The target is the Antitoxin Xre/MbcA/ParS-like toxin-binding domain-containing protein from Croceicoccus pelagius.

Target sequence: MLSANVAIGIRQVTRNFLYSPAELTDRLDLHFNEATVLKLNKLKTRALLSSIVDDLRVIVGDRSVVNWIRASNPSFEGRSAIEVMLGDAHGVERVQRYVKAVAINPW

Starting binder, a nanobody, numbered straight along the chain: QVQLVESGGGLVQAGGSLRLSCAASGRGFSIVKMGWFRQAQGKEREFVATIFWNVGRTYYTNSVKGRFTISRDDATNTVYLQMNSLKPEDTAIYYCAAMVLLTDPDTGEVPFYDYWGQGTQVTVSS

Modelled complex:
Amino acid sequence: MLSANVAIGIRQVTRNFLYSPAELTDRLDLHFNEATVLKLNKLKTRALLSSIVDDLRVIVGDRSVVNWIRASNPSFEGRSAIEVMLGDAHGVERVQRYVKAVAINPW
Amino acid sequence: QVQLVESGGGLVQAGGSLRLSCAASGRGFSIVKMGWFRQAQGKEREFVATIFWNVGRTYYTNSVKGRFTISRDDATNTVYLQMNSLKPEDTAIYYCAAMVLLTDPDTGEVPFYDYWGQGTQVTVSS
């Protein structure tokens, strides 16, 4: 469903597909406590995580999204992206900016 | 470890065409994107073209749009650069680049790494 983004424009509609909390839980393989901490019912959080999921599908492919989000990552000082998202103020935004930059920049 | 091997360079007259190839080989990796850079004598290496592996999305530097086409063969981990309407200004060493996701079973790390080929000379005479 694209209702919130249809009013903004066609680029926003195709870019801002919003996964439900259940879909995000499945695609990121979230544990129940992780889903609670992330507050998946909040629209802003859903939008950021949906952006992350879609961009990761471009970068690493569907089958590697979960592995990427949980692996130790030098770009996050050795933490995983999920650890950053759960532990840092604005951690979800930080991960979203990083993933977006990789997904849209030619190099 | 990932190795990139370019081929297809050479000497061609202006207006001519060349096709570059670059094969990625190794173990424990998957390709995020592959691309081509070039470095003319006395200049900095510059971006030419990129292809995102999973979805096939492409980007080109402005000076090659409409003349160069990047493509891939997923089965062989090979990227191609079809260069048409070549100009003397396209003369350069062309480098293949790959951004890959390495899987390390011992540490669990999944970092992005850039690998570079040795380069292949393209010379366009007027």

Nothing here was measured in a laboratory: the structures are computed models, and each effect was called from a structure prediction model's own score for the interface.

Step 1 was the mutation Lys33→Arg, in the nanobody's first binding loop, CDR1. Scored against the target, the variant showed a large predicted loss in affinity, so the starting design stayed on as the template. In that template, the Lys33 side chain hydrogen-bonded to the target's backbone at Val102 and Asn105 and lay against the target's Trp107. With arginine, the model could not place the binder reliably, so there are no new contacts to read. Both side chains are positively charged, so charge alone is not the issue; arginine's bulkier head group may simply have suited this spot less well.

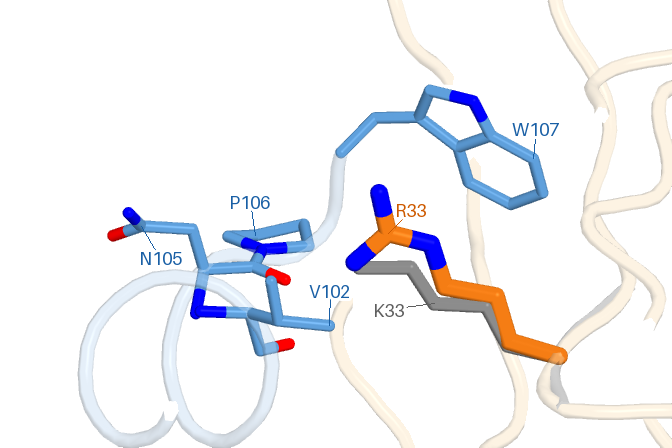
Lys33→Arg, with the old side chain in gray, the new one in orange and the target's Val102, Asn105, Pro106 and Trp107 in blue; the variant is laid onto the earlier design's pose. In every panel, a dashed line is a polar contact in that particular model; the text goes by what most predictions agree on, which may be fewer bonds.

Step 2 was Val32→Asp, next door in CDR1. Its predicted affinity class was compromised, and badly so; the template did not change. Val32 had rested against the target's Ile59, one greasy side chain against another. The aspartate variant gave no trustworthy placement, so its own contacts are unknown. A likely reason for the drop is that aspartate brings a negative charge to a nonpolar neighbor that offers it nothing in return.

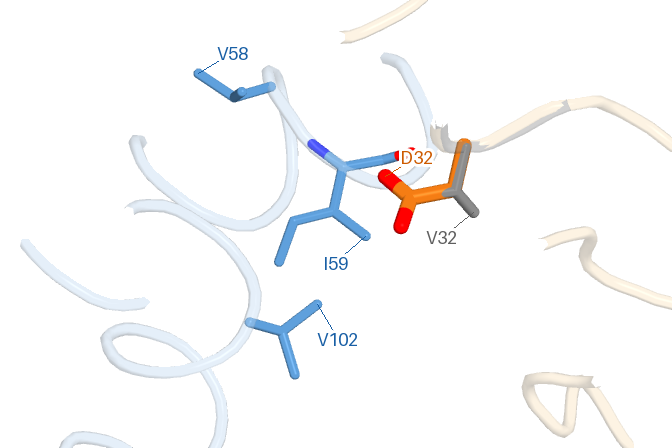
Val32→Asp, laid onto the earlier design's pose, with the target's Val58, Ile59 and Val102.

Step 3 was Ala97→Pro, at the start of CDR3, the nanobody's long third loop. Against the running best, this mutation was predicted to leave an essentially unchanged binder, and the template was kept. Ala97 touched the target's Trp107, and so did Pro97. Elsewhere, the binder's Arg57 lost its hydrogen bond to the target's backbone at Ala103. Alanine and proline are both small and nonpolar, which may be why the contact with the tryptophan survived the exchange.

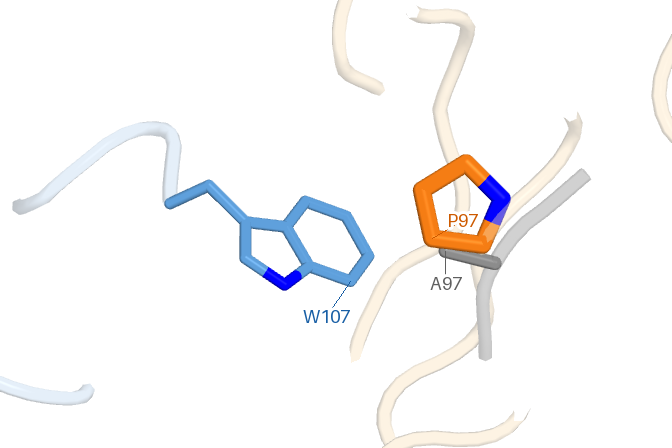
Ala97→Pro, with the target's Trp107.

Step 4 was Tyr59→Gln, in the second loop, CDR2. The variant, scored against the target, showed a predicted gain in affinity and became the new template. Tyr59 had hydrogen-bonded through its side chain to the target's backbone at Ile104 while leaning on Pro106; Gln59 kept only the Pro106 contact. On its own that reads as a loss. Other parts of the binder gained, however: Phe52 now reached the target's Ile104, and Glu109 both touched and hydrogen-bonded to Ser64. The improvement may therefore come from how the neighbors resettled around a smaller side chain, rather than from glutamine's own contacts.

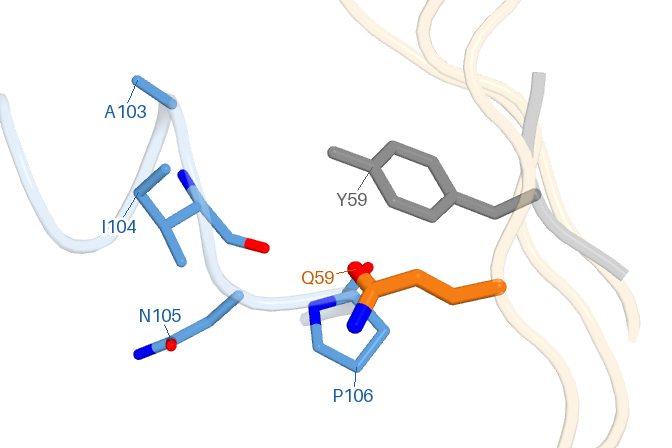
Tyr59→Gln, with the target's Ala103, Ile104, Asn105 and Pro106.

Step 5 combined two CDR3 mutations, Phe112→His and Tyr113→Phe. The affinity class was predicted to be severely compromised, and the template from step 4 stayed. Phe112 was a central contact, buried among the target's Ile59, Val60, Trp68, Tyr98 and Val102, whereas Tyr113 only grazed Pro74. The double variant had no reliable placement. Histidine is smaller and more polar than phenylalanine, a plausible handicap in such nonpolar surroundings, but the two mutations were not separated here.

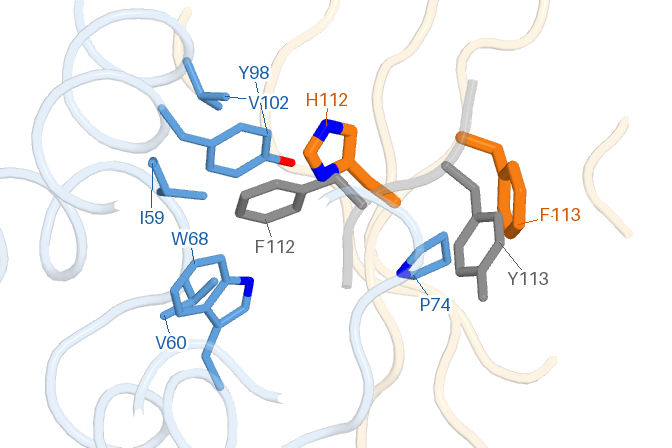
Phe112→His and Tyr113→Phe, with the target's Ile59, Val60, Trp68, Pro74, Tyr98 and Val102.

Step 6 paired Glu109→Asn with Phe112→Ile, both in CDR3. Against the running best, the pair was predicted to leave a poorer binder, and the template was unchanged. Asn109 kept the hydrogen bond to the target's Ser64 but lost the packing that Glu109 had there. Ile112 held on to Val102 alone, out of the five target residues that Phe112 had covered. The binder's Lys33 picked up a contact with Pro106. Isoleucine is nonpolar but has no ring, so it probably covered too little surface; how much the change at 109 contributed cannot be told.

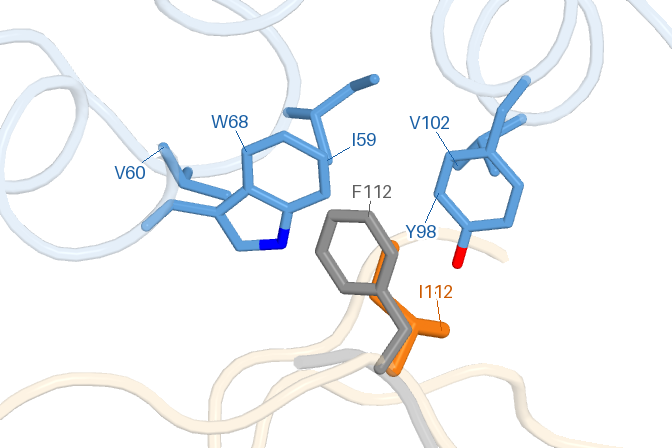
Phe112→Ile, with the target's Ile59, Val60, Trp68, Tyr98 and Val102.

Step 7 was Asp114→Glu, near the end of CDR3. The variant, scored against the target, showed a predicted loss in affinity, and the template stood. Asp114 both hydrogen-bonded to the target's Trp107 and packed against it, and Glu114 did exactly the same. The listed contacts therefore do not explain the result. Glutamate carries the same charge on a slightly longer side chain, and that extra length may have fitted less comfortably.

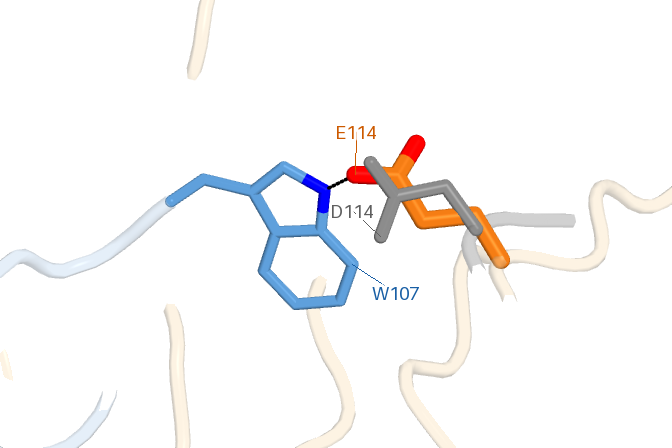
Asp114→Glu, with the target's Trp107.

Step 8 joined Asn54→Asp in CDR2 with Pro111→Arg in CDR3. The predicted affinity class was heavily compromised, and the template remained. The Asn54 side chain had hydrogen-bonded to the target's backbone at Val58 and Ile59, and Pro111 had sat against Ser72, Asn73 and Pro74. No dependable pose came back for the variant. One mutation turned a neutral side chain into a negative one, and the other put a long, charged side chain in place of a compact one. Either might have been disruptive, and this step cannot say which was.

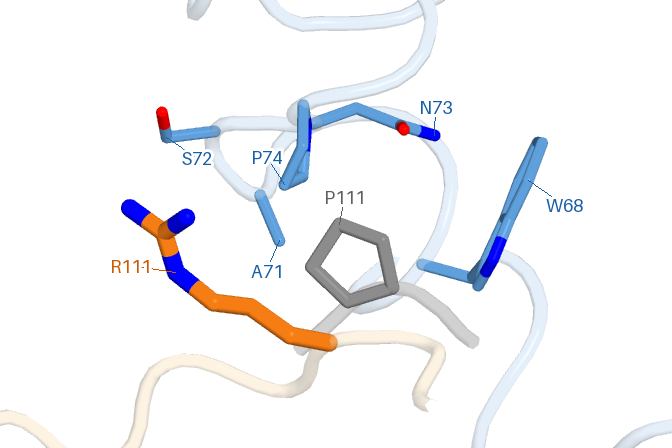
Pro111→Arg, laid onto the earlier design's pose, with the target's Trp68, Ala71, Ser72, Asn73 and Pro74.

Step 9 combined Ser30→Lys in CDR1 with Phe52→Ile in CDR2. Against the running best, the pair was predicted to leave a much better binder, and it became the template. Ser30 had no lasting contact with the target; Lys30 hydrogen-bonded to the backbone of Val60 and to Ser64. Phe52 had covered Ala103 and Ile104, whereas Ile52 settled on Val58. Pro111 moved onto Trp68 and gave up Pro74, while Thr50 lost its hydrogen bond to the backbone of Pro106 and Glu109 its packing on Ser64. The longer, charged lysine probably helped by reaching polar partners that serine could not, but the credit belongs to the pair.

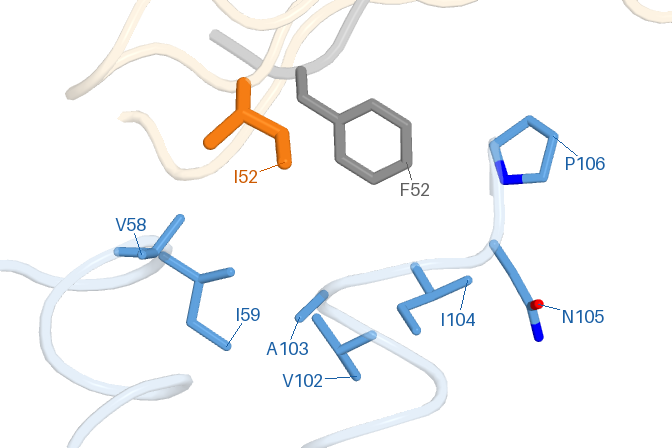
Phe52→Ile, with the target's Val58, Ile59, Val102, Ala103, Ile104, Asn105 and Pro106.

Step 10 was Val55→Ala, in CDR2. The variant, scored against the target, showed a predicted loss in affinity, so the template from step 9 was kept. Val55 had packed against the target's Val58; Ala55 hardly met it, and the binder's Ile52 let go of the same residue. Alanine is smaller than valine, and the likeliest reading is that it left part of this nonpolar contact unfilled.

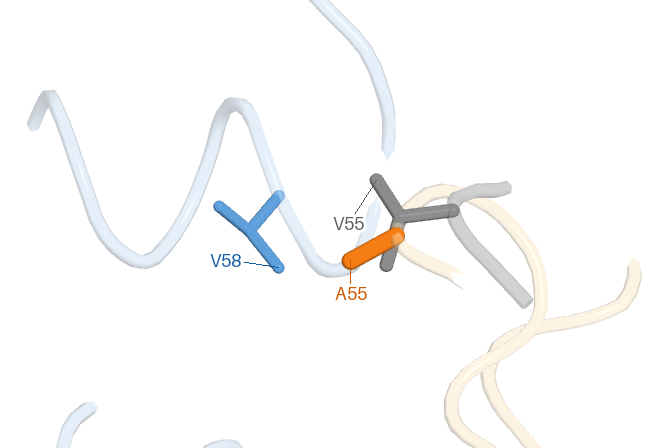
Val55→Ala, with the target's Val58.

Step 11 was Pro111→Ser, in CDR3. The affinity class was predicted to be improved, and this variant became the template. At the position itself the contacts thinned: Pro111 had covered the target's Trp68, Ala71 and Asn73, while Ser111 only brushed Ala71 and Ser72. Other binder residues gained, with Val32 reaching Val60, Leu101 reaching Trp68, and Thr50 regaining its hydrogen bond to the backbone of Pro106. There were losses too: Ile52 left Val58, Phe112 left Ile59, and Glu109 dropped its hydrogen bond to Ser64. The small serine may have let the rest of the interface settle better, though the contacts give only a mixed case for that.

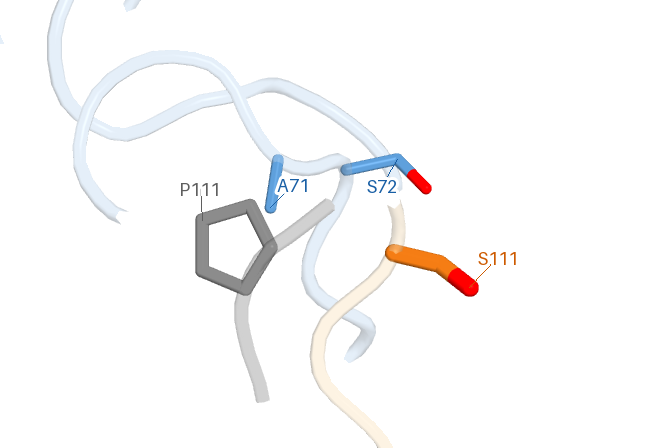
Pro111→Ser, with the old binder laid onto the new pose and the target's Ala71 and Ser72.

Step 12 paired Val32→Pro in CDR1 with Gln59→Tyr in CDR2. Against the running best, the pair was predicted to leave a far poorer binder, and the template held. Val32 now touched the target's Ile59 and Val60. In this template, Gln59 both rested on Pro106 and hydrogen-bonded through its side chain to the backbone of Ile104. The variant's placement was too uncertain to interpret. Proline is nonpolar like valine but stiffens the chain, which may not have suited the loop; the share of each mutation stays open here.

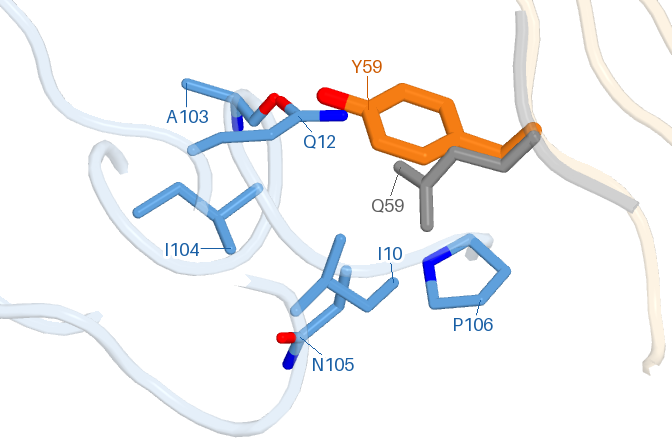
Gln59→Tyr, laid onto the earlier design's pose, with the target's Ile10, Gln12, Ala103, Ile104, Asn105 and Pro106.

Step 13 combined Gly35→Ser, at the end of CDR1, with Thr58→Arg in CDR2. The variant, scored against the target, showed a large predicted loss in affinity, and the template was retained. Gly35 had only skimmed the target's Trp107, whereas Ser35 packed on it and hydrogen-bonded to the backbone of Pro106. Position 58 had no steady contact before or after. Meanwhile Lys33 and Thr50 both lost their hydrogen bonds to the backbone of Pro106, and Thr50 came away from Trp107. Perhaps the added serine side chain crowded out these established contacts, but the pairing leaves that unproven.

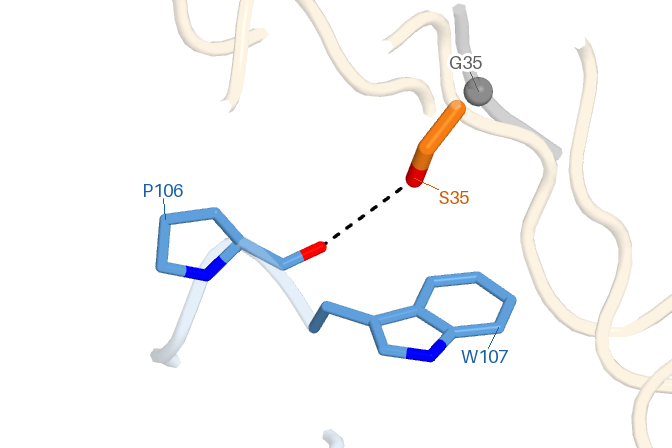
Gly35→Ser, with the target's Pro106 and Trp107.

Step 14 paired Val110→Trp with Phe112→Ile, both in CDR3. The predicted affinity class was severely compromised, and the template stayed in place. Trp110 spread over the target's Ser64, Asn67, Trp68 and Ala71, where Val110 had touched only Ala71, and its backbone hydrogen bond with Ser72 persisted. Phe112 had packed against Trp68 and Tyr98 and also shared a backbone hydrogen bond with Ser72; Ile112 kept none of this and met only Val102. The wider contact at 110 evidently did not make up for the whole change, and losing an aromatic ring at 112 is a reasonable suspect.

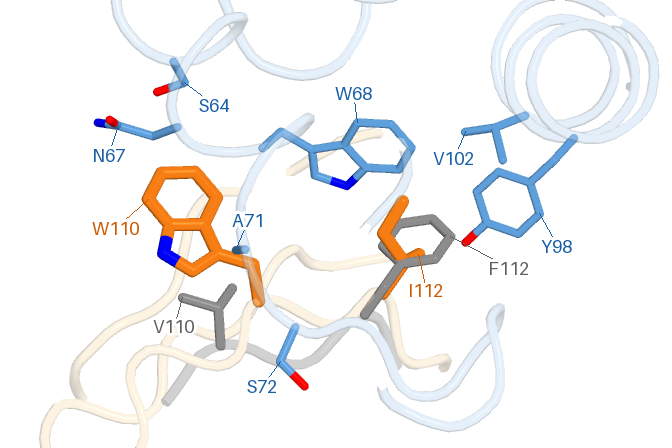
Val110→Trp and Phe112→Ile, with the old binder laid onto the new pose and the target's Ser64, Asn67, Trp68, Ala71, Ser72, Tyr98 and Val102.

Step 15 was Tyr113→Lys, in CDR3. Against the running best, it was predicted to leave the binder practically unchanged, and the template was not replaced. Tyr113 had rested on the target's Pro74, while Lys113 had no steady partner. Glu109 gained contacts with Ser72 and Pro74, including a hydrogen bond to Ser72. In exchange, Val32 lost Val60, Leu101 lost Trp68, and Lys33 lost its hydrogen bond to the backbone of Pro106. Since Tyr113 had only one target contact to give up, it was probably dispensable.

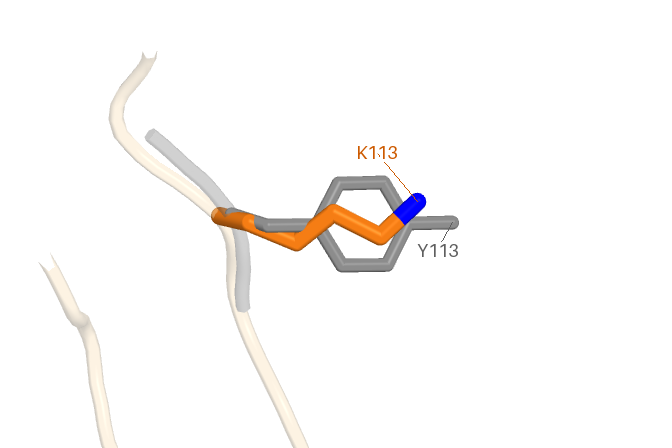
Tyr113→Lys, with the old binder laid onto the new pose; no target residue is close enough to be drawn.

Step 16 was Phe112→Ser, this time with nothing else altered. The variant, scored against the target, showed a large predicted loss in affinity, and the template went unchanged. Ser112 kept the backbone hydrogen bond with the target's Ser72, as a change of side chain can allow, but the packing on Trp68 and Tyr98 was gone. Lys33 gained a contact with Val102. Because this mutation stood alone, the effect belongs to position 112, and the missing large aromatic side chain is the likely cause.

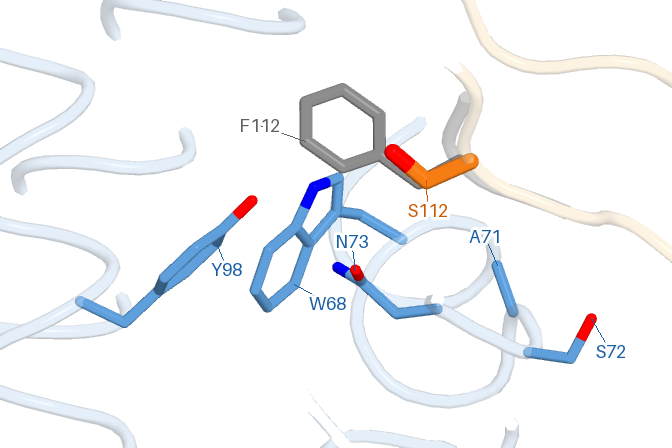
Phe112→Ser, with the target's Trp68, Ala71, Ser72, Asn73 and Tyr98.

Step 17 combined Lys33→Gly in CDR1 with Tyr113→Trp in CDR3. The affinity class was predicted to be strongly compromised, and the template survived. By now the Lys33 side chain hydrogen-bonded to the target's backbone at Val102, Asn105 and Pro106 and lay along Trp107; Tyr113 still touched Pro74. The variant could not be placed with confidence. Glycine has no side chain to make any of the Lys33 contacts, which probably weighed most, since position 113 had tolerated lysine. Tryptophan there was not tested alone, however.

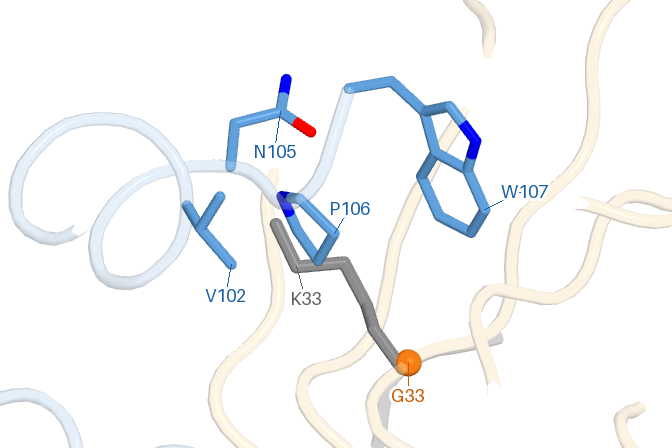
Lys33→Gly, with the target's Val102, Asn105, Pro106 and Trp107.

Step 18 was Gln59→Tyr by itself, in CDR2. Against the running best, it was predicted to leave a poorer binder, so the template kept its glutamine. Tyr59 still leaned on the target's Pro106 but lacked the hydrogen bond to the backbone of Ile104, and the whole pose shifted. Glu109 gained Ser72 and Pro74, while Val32 lost Val60, Leu101 lost Trp68, and Lys33 lost its bond to the backbone of Pro106. As in step 4, glutamine came out ahead of tyrosine, perhaps because its smaller side chain let the surrounding contacts form together.

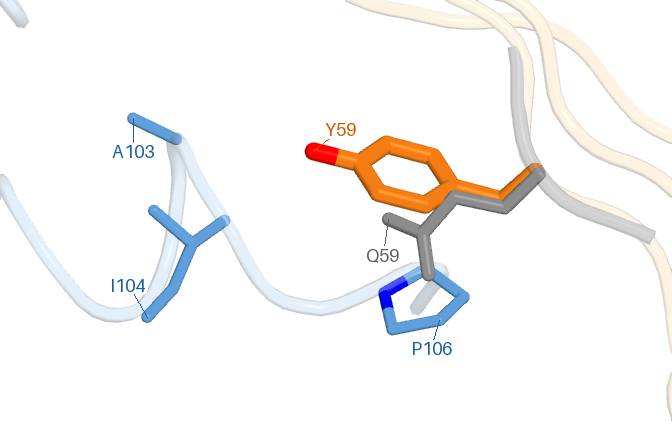
Gln59→Tyr, with the old binder laid onto the new pose and the target's Ala103, Ile104 and Pro106.

Step 19 joined Leu101→Tyr and Tyr113→Ile, both in CDR3. The variant, scored against the target, showed no real predicted change in affinity, and the template was left as it was. Leu101 had packed on the target's Val60 and Trp68; Tyr101 kept both, added Ser64, and hydrogen-bonded to Asn67. Ile113 made no steady contact. The binder's Arg57 and Glu109 gained hydrogen bonds, to the backbone of Ala103 and to Ser72. Against that, Val32 lost Val60, Lys33 lost its bond to the backbone of Pro106, and Phe112 lost its backbone bond with Ser72. These gains and losses may roughly have cancelled.

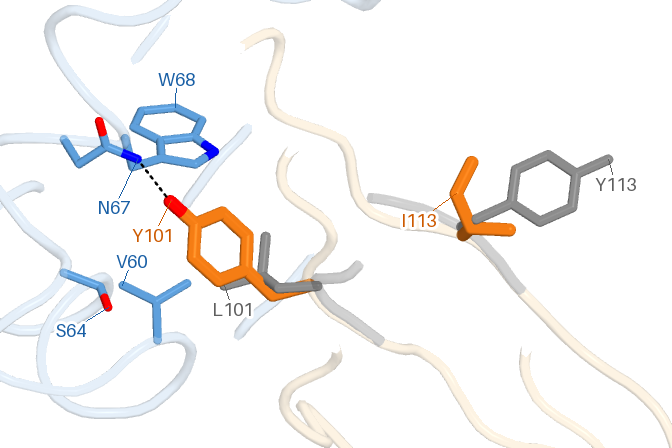
Leu101→Tyr and Tyr113→Ile, with the old binder laid onto the new pose and the target's Val60, Ser64, Asn67 and Trp68.

The best design overall was the one from step 11. It carries Ser30→Lys, Phe52→Ile, Tyr59→Gln and Pro111→Ser, and it is predicted to bind far better than the starting nanobody.

Final binder: QVQLVESGGGLVQAGGSLRLSCAASGRGFKIVKMGWFRQAQGKEREFVATIIWNVGRTQYTNSVKGRFTISRDDATNTVYLQMNSLKPEDTAIYYCAAMVLLTDPDTGEVSFYDYWGQGTQVTVSS

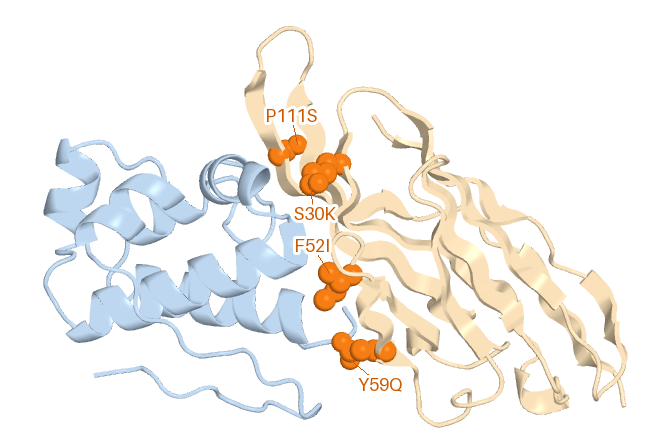
The whole final complex, with the target in pale blue, the binder in pale orange and the side chains that differ from the start as orange spheres.

What does this target want from a binder? The predictions favor a large aromatic side chain at position 112, set against the target's Trp68 and Tyr98. Serine alone there was costly, and histidine and isoleucine did poorly in combinations. They also favor lysine at 33, where its side chain can hydrogen-bond to the backbone of the target's C-terminal stretch and lie against Trp107. Arginine failed there, and glycine failed alongside a second change.

Around the target's Val58, Ile59 and Val60, the binder does best with nonpolar side chains of moderate size: valine at 32 rather than aspartate, and valine at 55 rather than alanine. Glutamine suits position 59 better than tyrosine, a preference seen in both directions. Aspartate at 114 is favored over glutamate, though the contacts do not show why. Serine at 111 is favored over proline, even though it touches less.

Lysine at 30 and isoleucine at 52 arrived together, so their shares are unknown; in the final model Lys30 touches Ser64 but no longer shows its hydrogen bonds. Positions 97 and 113 look more forgiving, as does 101, although tyrosine there was tried only with a second mutation. What the predictions advise against is charge facing the nonpolar patch, shrinking the side chains that fill it, and crowding the neighborhood of Pro106 and Trp107. The evidence for that last point comes from a paired change, so it is the most tentative.